# Nanobody variants against elongation factor 1-beta

Target, elongation factor 1-beta from Euryarchaeota: MGDVALIIKVMPESPEVNRETIVATIKEKFPRVQDIREEPIGFGLVAIKVALVVPDAEGQTETIEATLNAIDGVERAEIVESTLV

Starting nanobody binder, numbered sequentially along the chain: EVQLVESGGRLVRTGGSLRLSCAASGRTSSIYLMGWFRQAPGKEREVVAAIFVDEGFSWHADFVKGRFTISRDNAKNTVYLQMNSLKPEDTAVYYCAALAAIGEDELETYWGQGTQVTVSS

Every structure and binding outcome described here is predicted by computation, and none has been measured.

1. What does Ile102→Thr do in the binder's CDR3, where the isoleucine has no steady contact with the target? Prediction: The candidate comes out level with the starting design, and the swap is not kept. Threonine finds no lasting partner either, which probably explains why its added polarity matters so little.

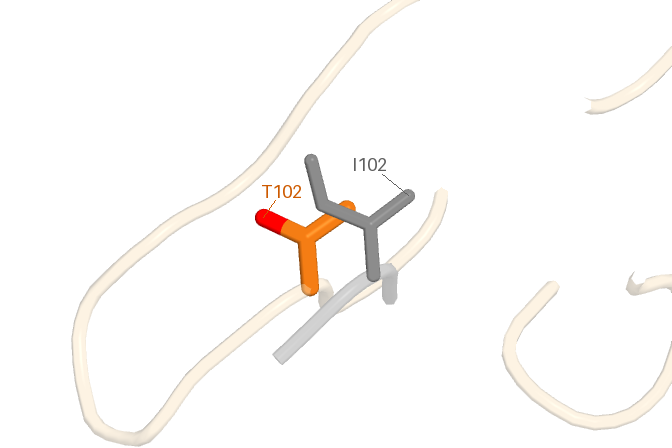
Ile102→Thr, with the old side chain in gray and the new one in orange; target residues, blue in the close-ups, are too distant to be drawn here. In every panel, a dashed line is a polar contact in that particular model; the text counts only contacts that most of the models share.

2. How does Leu33→Tyr fare in CDR1, where the binder's leucine rests against the target's Gly42 and Phe43? Prediction: It comes out far behind the starting design. The binder can no longer be placed confidently on the target, possibly because tyrosine's long, rigid ring does not fit beside Phe43.

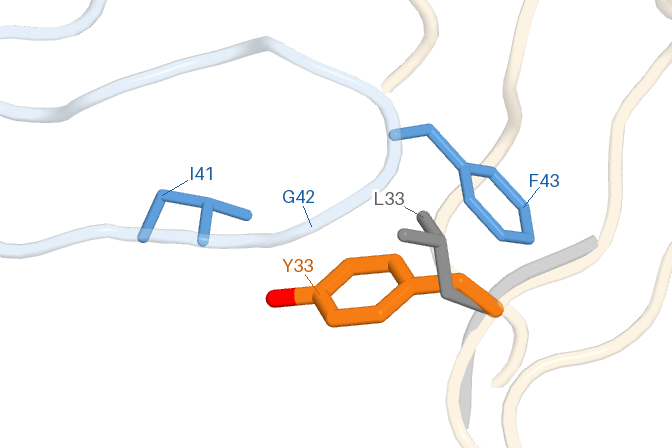
Leu33→Tyr laid onto the earlier design's pose, with target Ile41, Gly42 and Phe43.

3. The binder's Leu99, in CDR3, also lies against target Phe43, so what follows from Leu99→Tyr? Prediction: This candidate falls behind the starting design. No reliable binding arrangement emerges, and a bulkier ring tipped with a hydroxyl may suit this nonpolar contact less well than leucine.

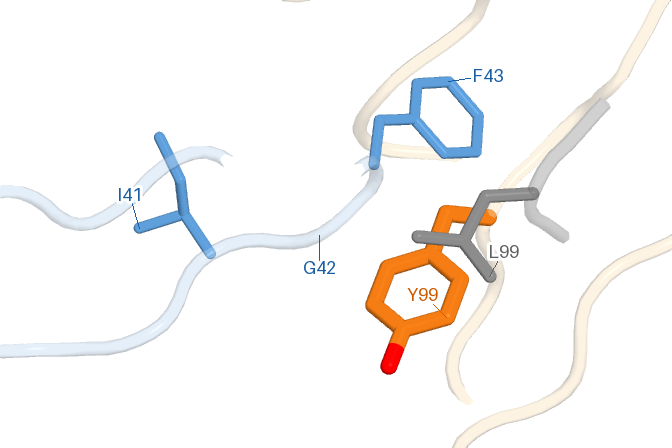
Leu99→Tyr beside target Ile41, Gly42 and Phe43.

4. What happens with Gly35→Pro, at a binder CDR1 position that only grazes target Phe43? Prediction: The swap lands far behind the starting design. The complex is too uncertain to yield contacts. Proline adds bulk, restricts the backbone and removes a backbone hydrogen-bond donor, any of which could disturb the surface that receives Phe43.

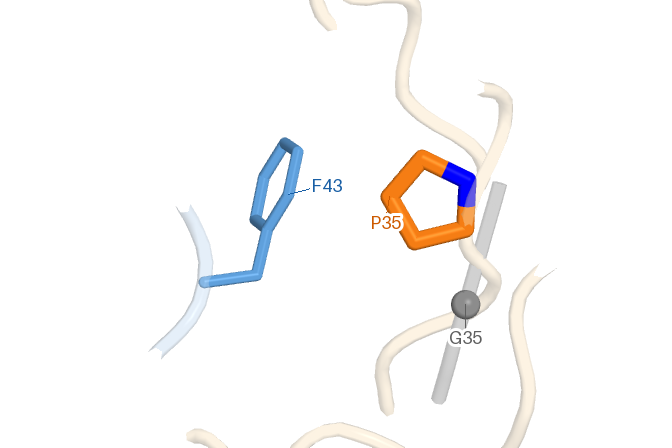
Gly35→Pro with target Phe43.

5. How does the binder respond to Leu33→Trp, which replaces the leucine touching target Gly42 and Phe43? Prediction: It comes out far behind the starting design. As with tyrosine, no dependable pose appears. Tryptophan offers plenty of nonpolar surface, so size or shape is the likelier obstacle.

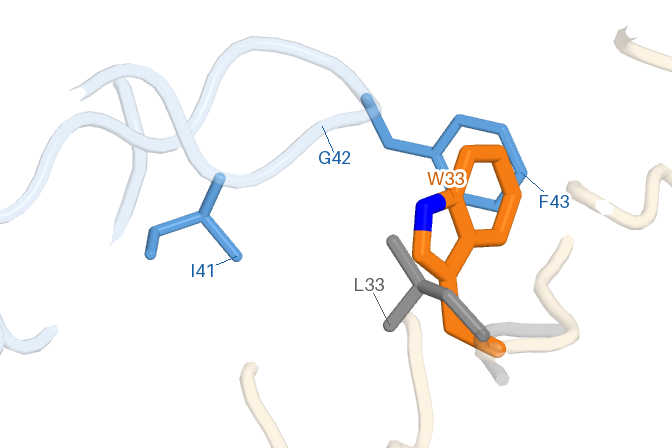
Leu33→Trp laid onto the earlier design's pose, near target Ile41, Gly42 and Phe43.

6. What about Gly35→Asn, which puts a polar side chain where the binder's glycine just brushes target Phe43? Prediction: The candidate trails the starting design by a wide margin. Its placement on the target is uncertain. Asparagine lacks proline's backbone constraint, so the shared result suggests there is little room for a side chain here.

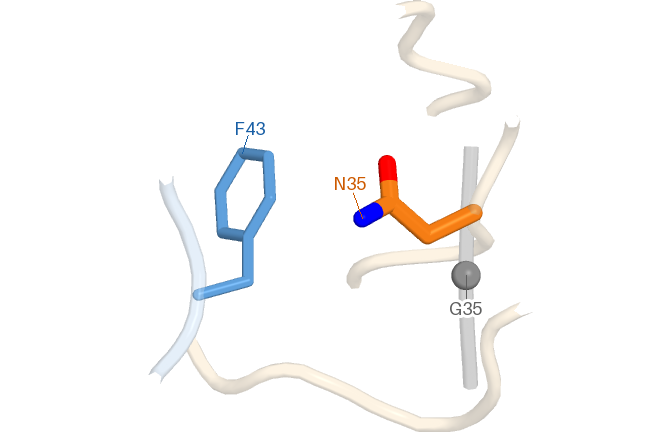
Gly35→Asn with target Phe43.

7. In CDR2, the binder's Phe57 sits against target Met11, Glu75 and Arg76. What does Phe57→Arg bring? Prediction: It comes out ahead and is carried forward as the best design so far. Arg57 lies along target Glu13 and forms salt bridges with both Glu13 and Glu75, so a positive charge probably suits this acidic patch better than a neutral ring. The pose also shifts: binder Phe52 leaves target Ile41 and picks up Glu13, Leu45 and Glu75. Binder Leu33 loses touch with target Gly42, and binder Asp62 gives up its hydrogen bond to target Ser14.

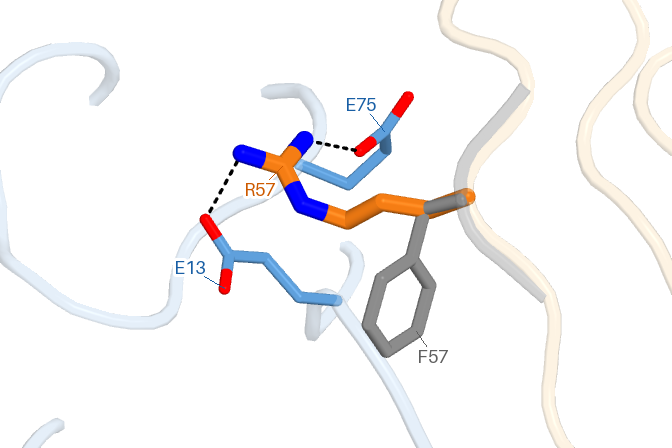
Phe57→Arg with target Glu13 and Glu75, the old binder laid onto the new pose.

8. The binder's Tyr32, in CDR1, now leans on target Met11 and Arg76 and hydrogen-bonds to Glu78. How does Tyr32→Ile compare? Prediction: The candidate moves ahead of the best design so far, and Ile32 is kept alongside Arg57. Isoleucine retains the Met11 and Arg76 contacts without the hydrogen bond. Elsewhere, binder Ala50 meets target Phe43, while binder Asp54 loses a salt bridge to target Arg76. The smaller side chain may let the binder seat itself better, outweighing the lost polar contacts.

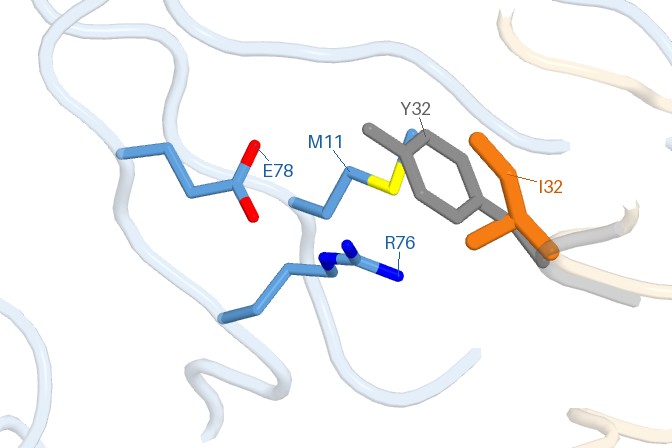
Tyr32→Ile among target Met11, Arg76 and Glu78.

9. What is the effect of Met34→Arg in the binder's CDR1, where methionine hardly reaches target Phe43? Prediction: It ties with the best design so far, and Met34 stays. Arginine's contact with Phe43 is just as marginal, suggesting that this side chain contributes little to the interface.

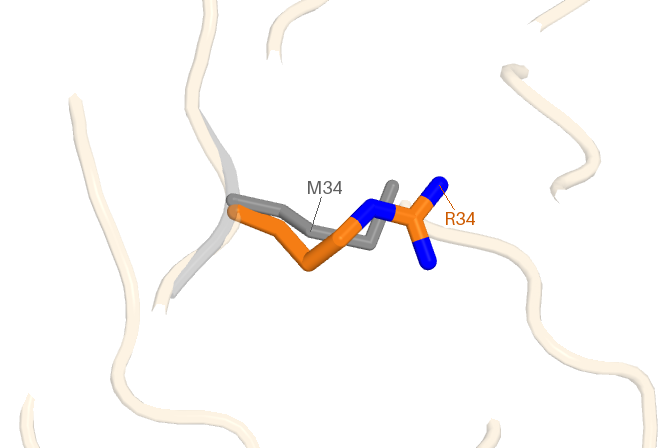
Met34→Arg, with no target residue near enough to be drawn.

10. With binder Leu99 now against both Ile41 and Phe43 of the target, how does Leu99→Arg do? Prediction: It comes out behind the best design so far. Arginine keeps both contacts and hydrogen-bonds to the Ile41 backbone. Binder Asp54 also regains its salt bridge to target Arg76, and binder Glu104 reaches target Val80. These gains do not explain the result, though placing a charge against nonpolar side chains may cost more than they return.

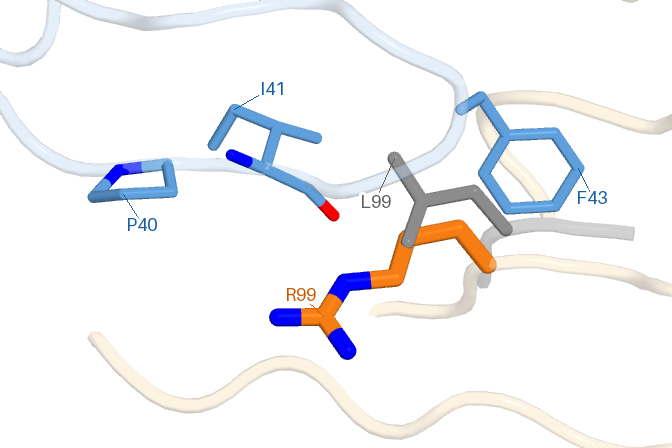
Leu99→Arg beside target Pro40, Ile41 and Phe43.

11. What comes of Leu33→Phe, now that the binder's leucine touches only Phe43 on the target? Prediction: The candidate drops far behind the best design so far. It has no trustworthy pose. Phenylalanine lacks the polar groups of tyrosine and tryptophan, so aromatic bulk is the likeliest problem common to all three.

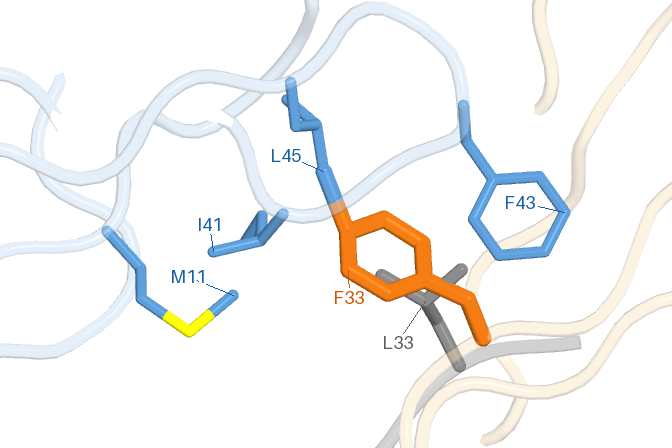
Leu33→Phe with target Met11, Ile41, Phe43 and Leu45.

12. The binder's Ala97, in CDR3, is another neighbor of target Phe43. Where does Ala97→Leu leave the design? Prediction: It ends up far behind the best design so far. Leucine still contacts Phe43, but binder Thr109 no longer does. Binder Arg57 gains packing against target Glu75, as does binder Leu99 against target Gly42. The larger side chain probably crowds the pocket around Phe43 and alters how the ring sits.

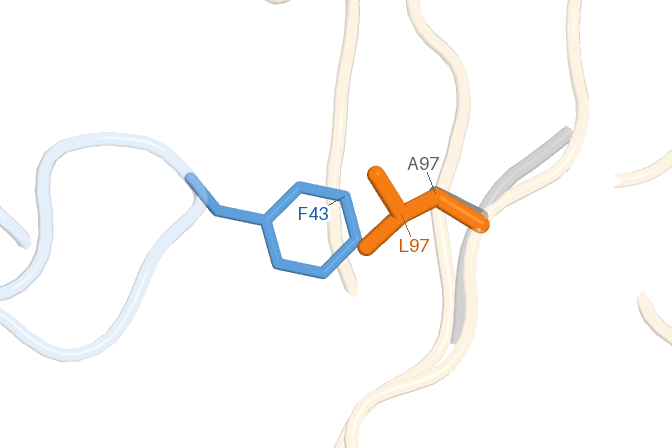
Ala97→Leu with target Phe43.

13. How does Leu107→His play out in CDR3, where the binder's leucine rests on target Ile41? Prediction: This swap comes out behind the best design so far. Histidine touches and hydrogen-bonds to target Lys9 instead of meeting Ile41, and binder Ile32 loses its contact with target Met11. The new polar interaction seems a poor trade for that hydrophobic packing.

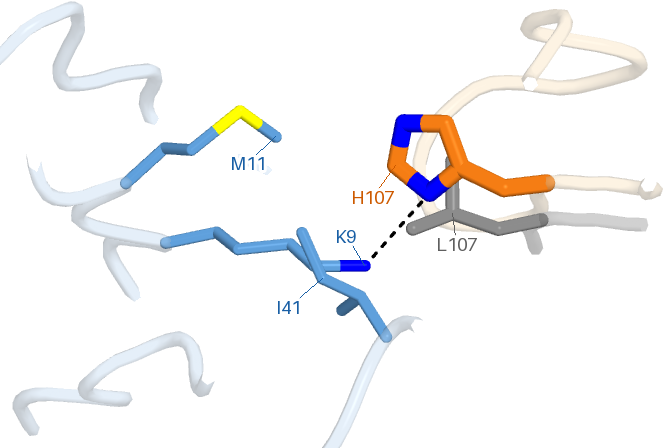
Leu107→His near target Lys9, Met11 and Ile41.

14. What does Ile32→Leu do where the binder's isoleucine meets target Met11 and Arg76? Prediction: The candidate is about even with the best design so far, so Ile32 remains. Leucine only skims those residues, which suggests that close packing here is not essential. Isoleucine's advantage over tyrosine may owe more to removing the ring.

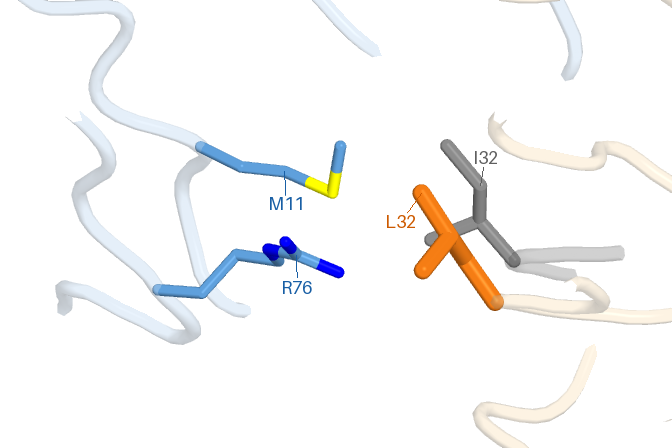
Ile32→Leu with target Met11 and Arg76.

15. What follows from Gly35→Tyr, which puts an aromatic ring where the binder's glycine lightly touches target Phe43? Prediction: It comes out far behind the best design so far. No convincing complex is found. As with proline and asparagine, the added atoms probably fill space that Phe43 needs.

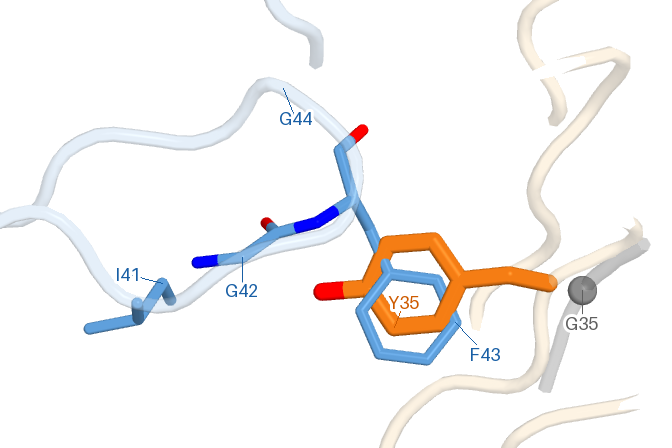
Gly35→Tyr laid onto the earlier design's pose, with target Ile41, Gly42, Phe43 and Gly44.

16. In CDR2, the binder's Trp59 lies against target Ser14, Pro15 and Leu45 and hydrogen-bonds to the backbone of Phe43. How does Trp59→Leu fare? Prediction: The candidate falls far behind the best design so far. Its binding position is unresolved. Leucine's side chain cannot donate the hydrogen bond and is probably too small to bridge these two stretches of the target.

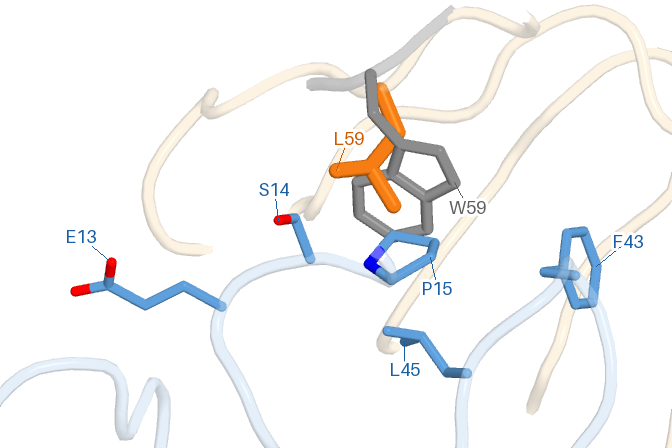
Trp59→Leu laid onto the earlier design's pose, with target Glu13, Ser14, Pro15, Phe43 and Leu45.

17. What happens with Glu55→Ser in CDR2, where the binder's glutamate sits close to the target's Glu75? Prediction: It comes out ahead of the best design so far and is kept. Serine hydrogen-bonds to Glu75. The gain likely comes from replacing repulsion between negative charges with a small, neutral donor, although this swap cannot separate the lost charge from the new bond.

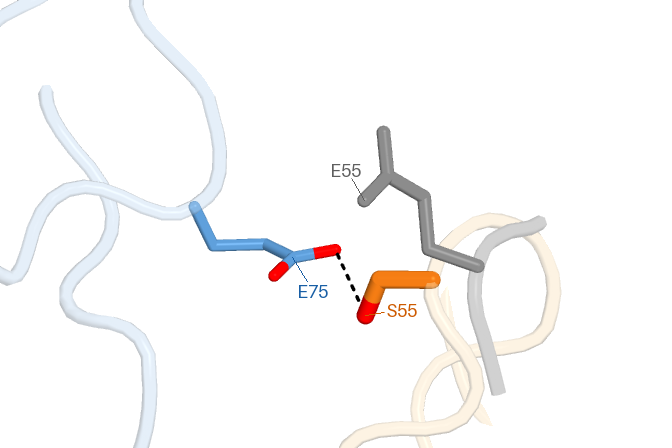
Glu55→Ser with target Glu75.

The best design overall carries Tyr32→Ile + Glu55→Ser + Phe57→Arg. It comes out far ahead of the starting design in the prediction, with a confidently modelled interface.

Final sequence: EVQLVESGGRLVRTGGSLRLSCAASGRTSSIILMGWFRQAPGKEREVVAAIFVDSGRSWHADFVKGRFTISRDNAKNTVYLQMNSLKPEDTAVYYCAALAAIGEDELETYWGQGTQVTVSS

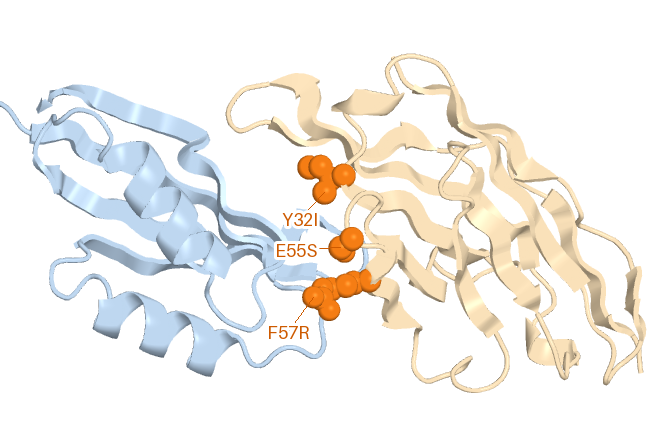
The whole final complex, with the target in pale blue, the binder in pale orange and the side chains from Tyr32→Ile + Glu55→Ser + Phe57→Arg as orange spheres.

What does this target want from a binder? The predictions favor a close-fitting, largely nonpolar pocket for its loop residue Phe43, lined by binder Leu33, Phe37, Val47, Ala50, Ala97, Leu99 and Thr109. Space appears to matter as much as hydrophobicity: leucine at 33, glycine at 35 and alanine at 97 each come out far ahead of every larger replacement tried. Nearby, the predictions favor binder leucines at 99 and 107 against target Ile41, and tryptophan at 59, which combines broad packing with a hydrogen bond to the target's backbone.

Opposite the target's acidic Glu13 and Glu75, the favored binder residues are a positive arginine at 57 and a neutral serine at 55. Beside target Met11 and Arg76, isoleucine at binder position 32 is preferred to tyrosine, and leucine does about as well. The final model also has salt bridges from binder Lys65 to target Glu16 and from binder Asp105 to target Lys9 and Lys49, though no candidate tests them. Binder positions 34 and 102 each tolerate the one swap tried.

The predictions argue against crowding the Phe43 pocket, shrinking binder Trp59, putting polar or charged groups in place of the leucines at 99 and 107, and facing target Glu75 with another acid. Added hydrogen bonds and salt bridges accompany better predicted binding at the acidic patch, but they do not rescue swaps on the hydrophobic surface around target Ile41.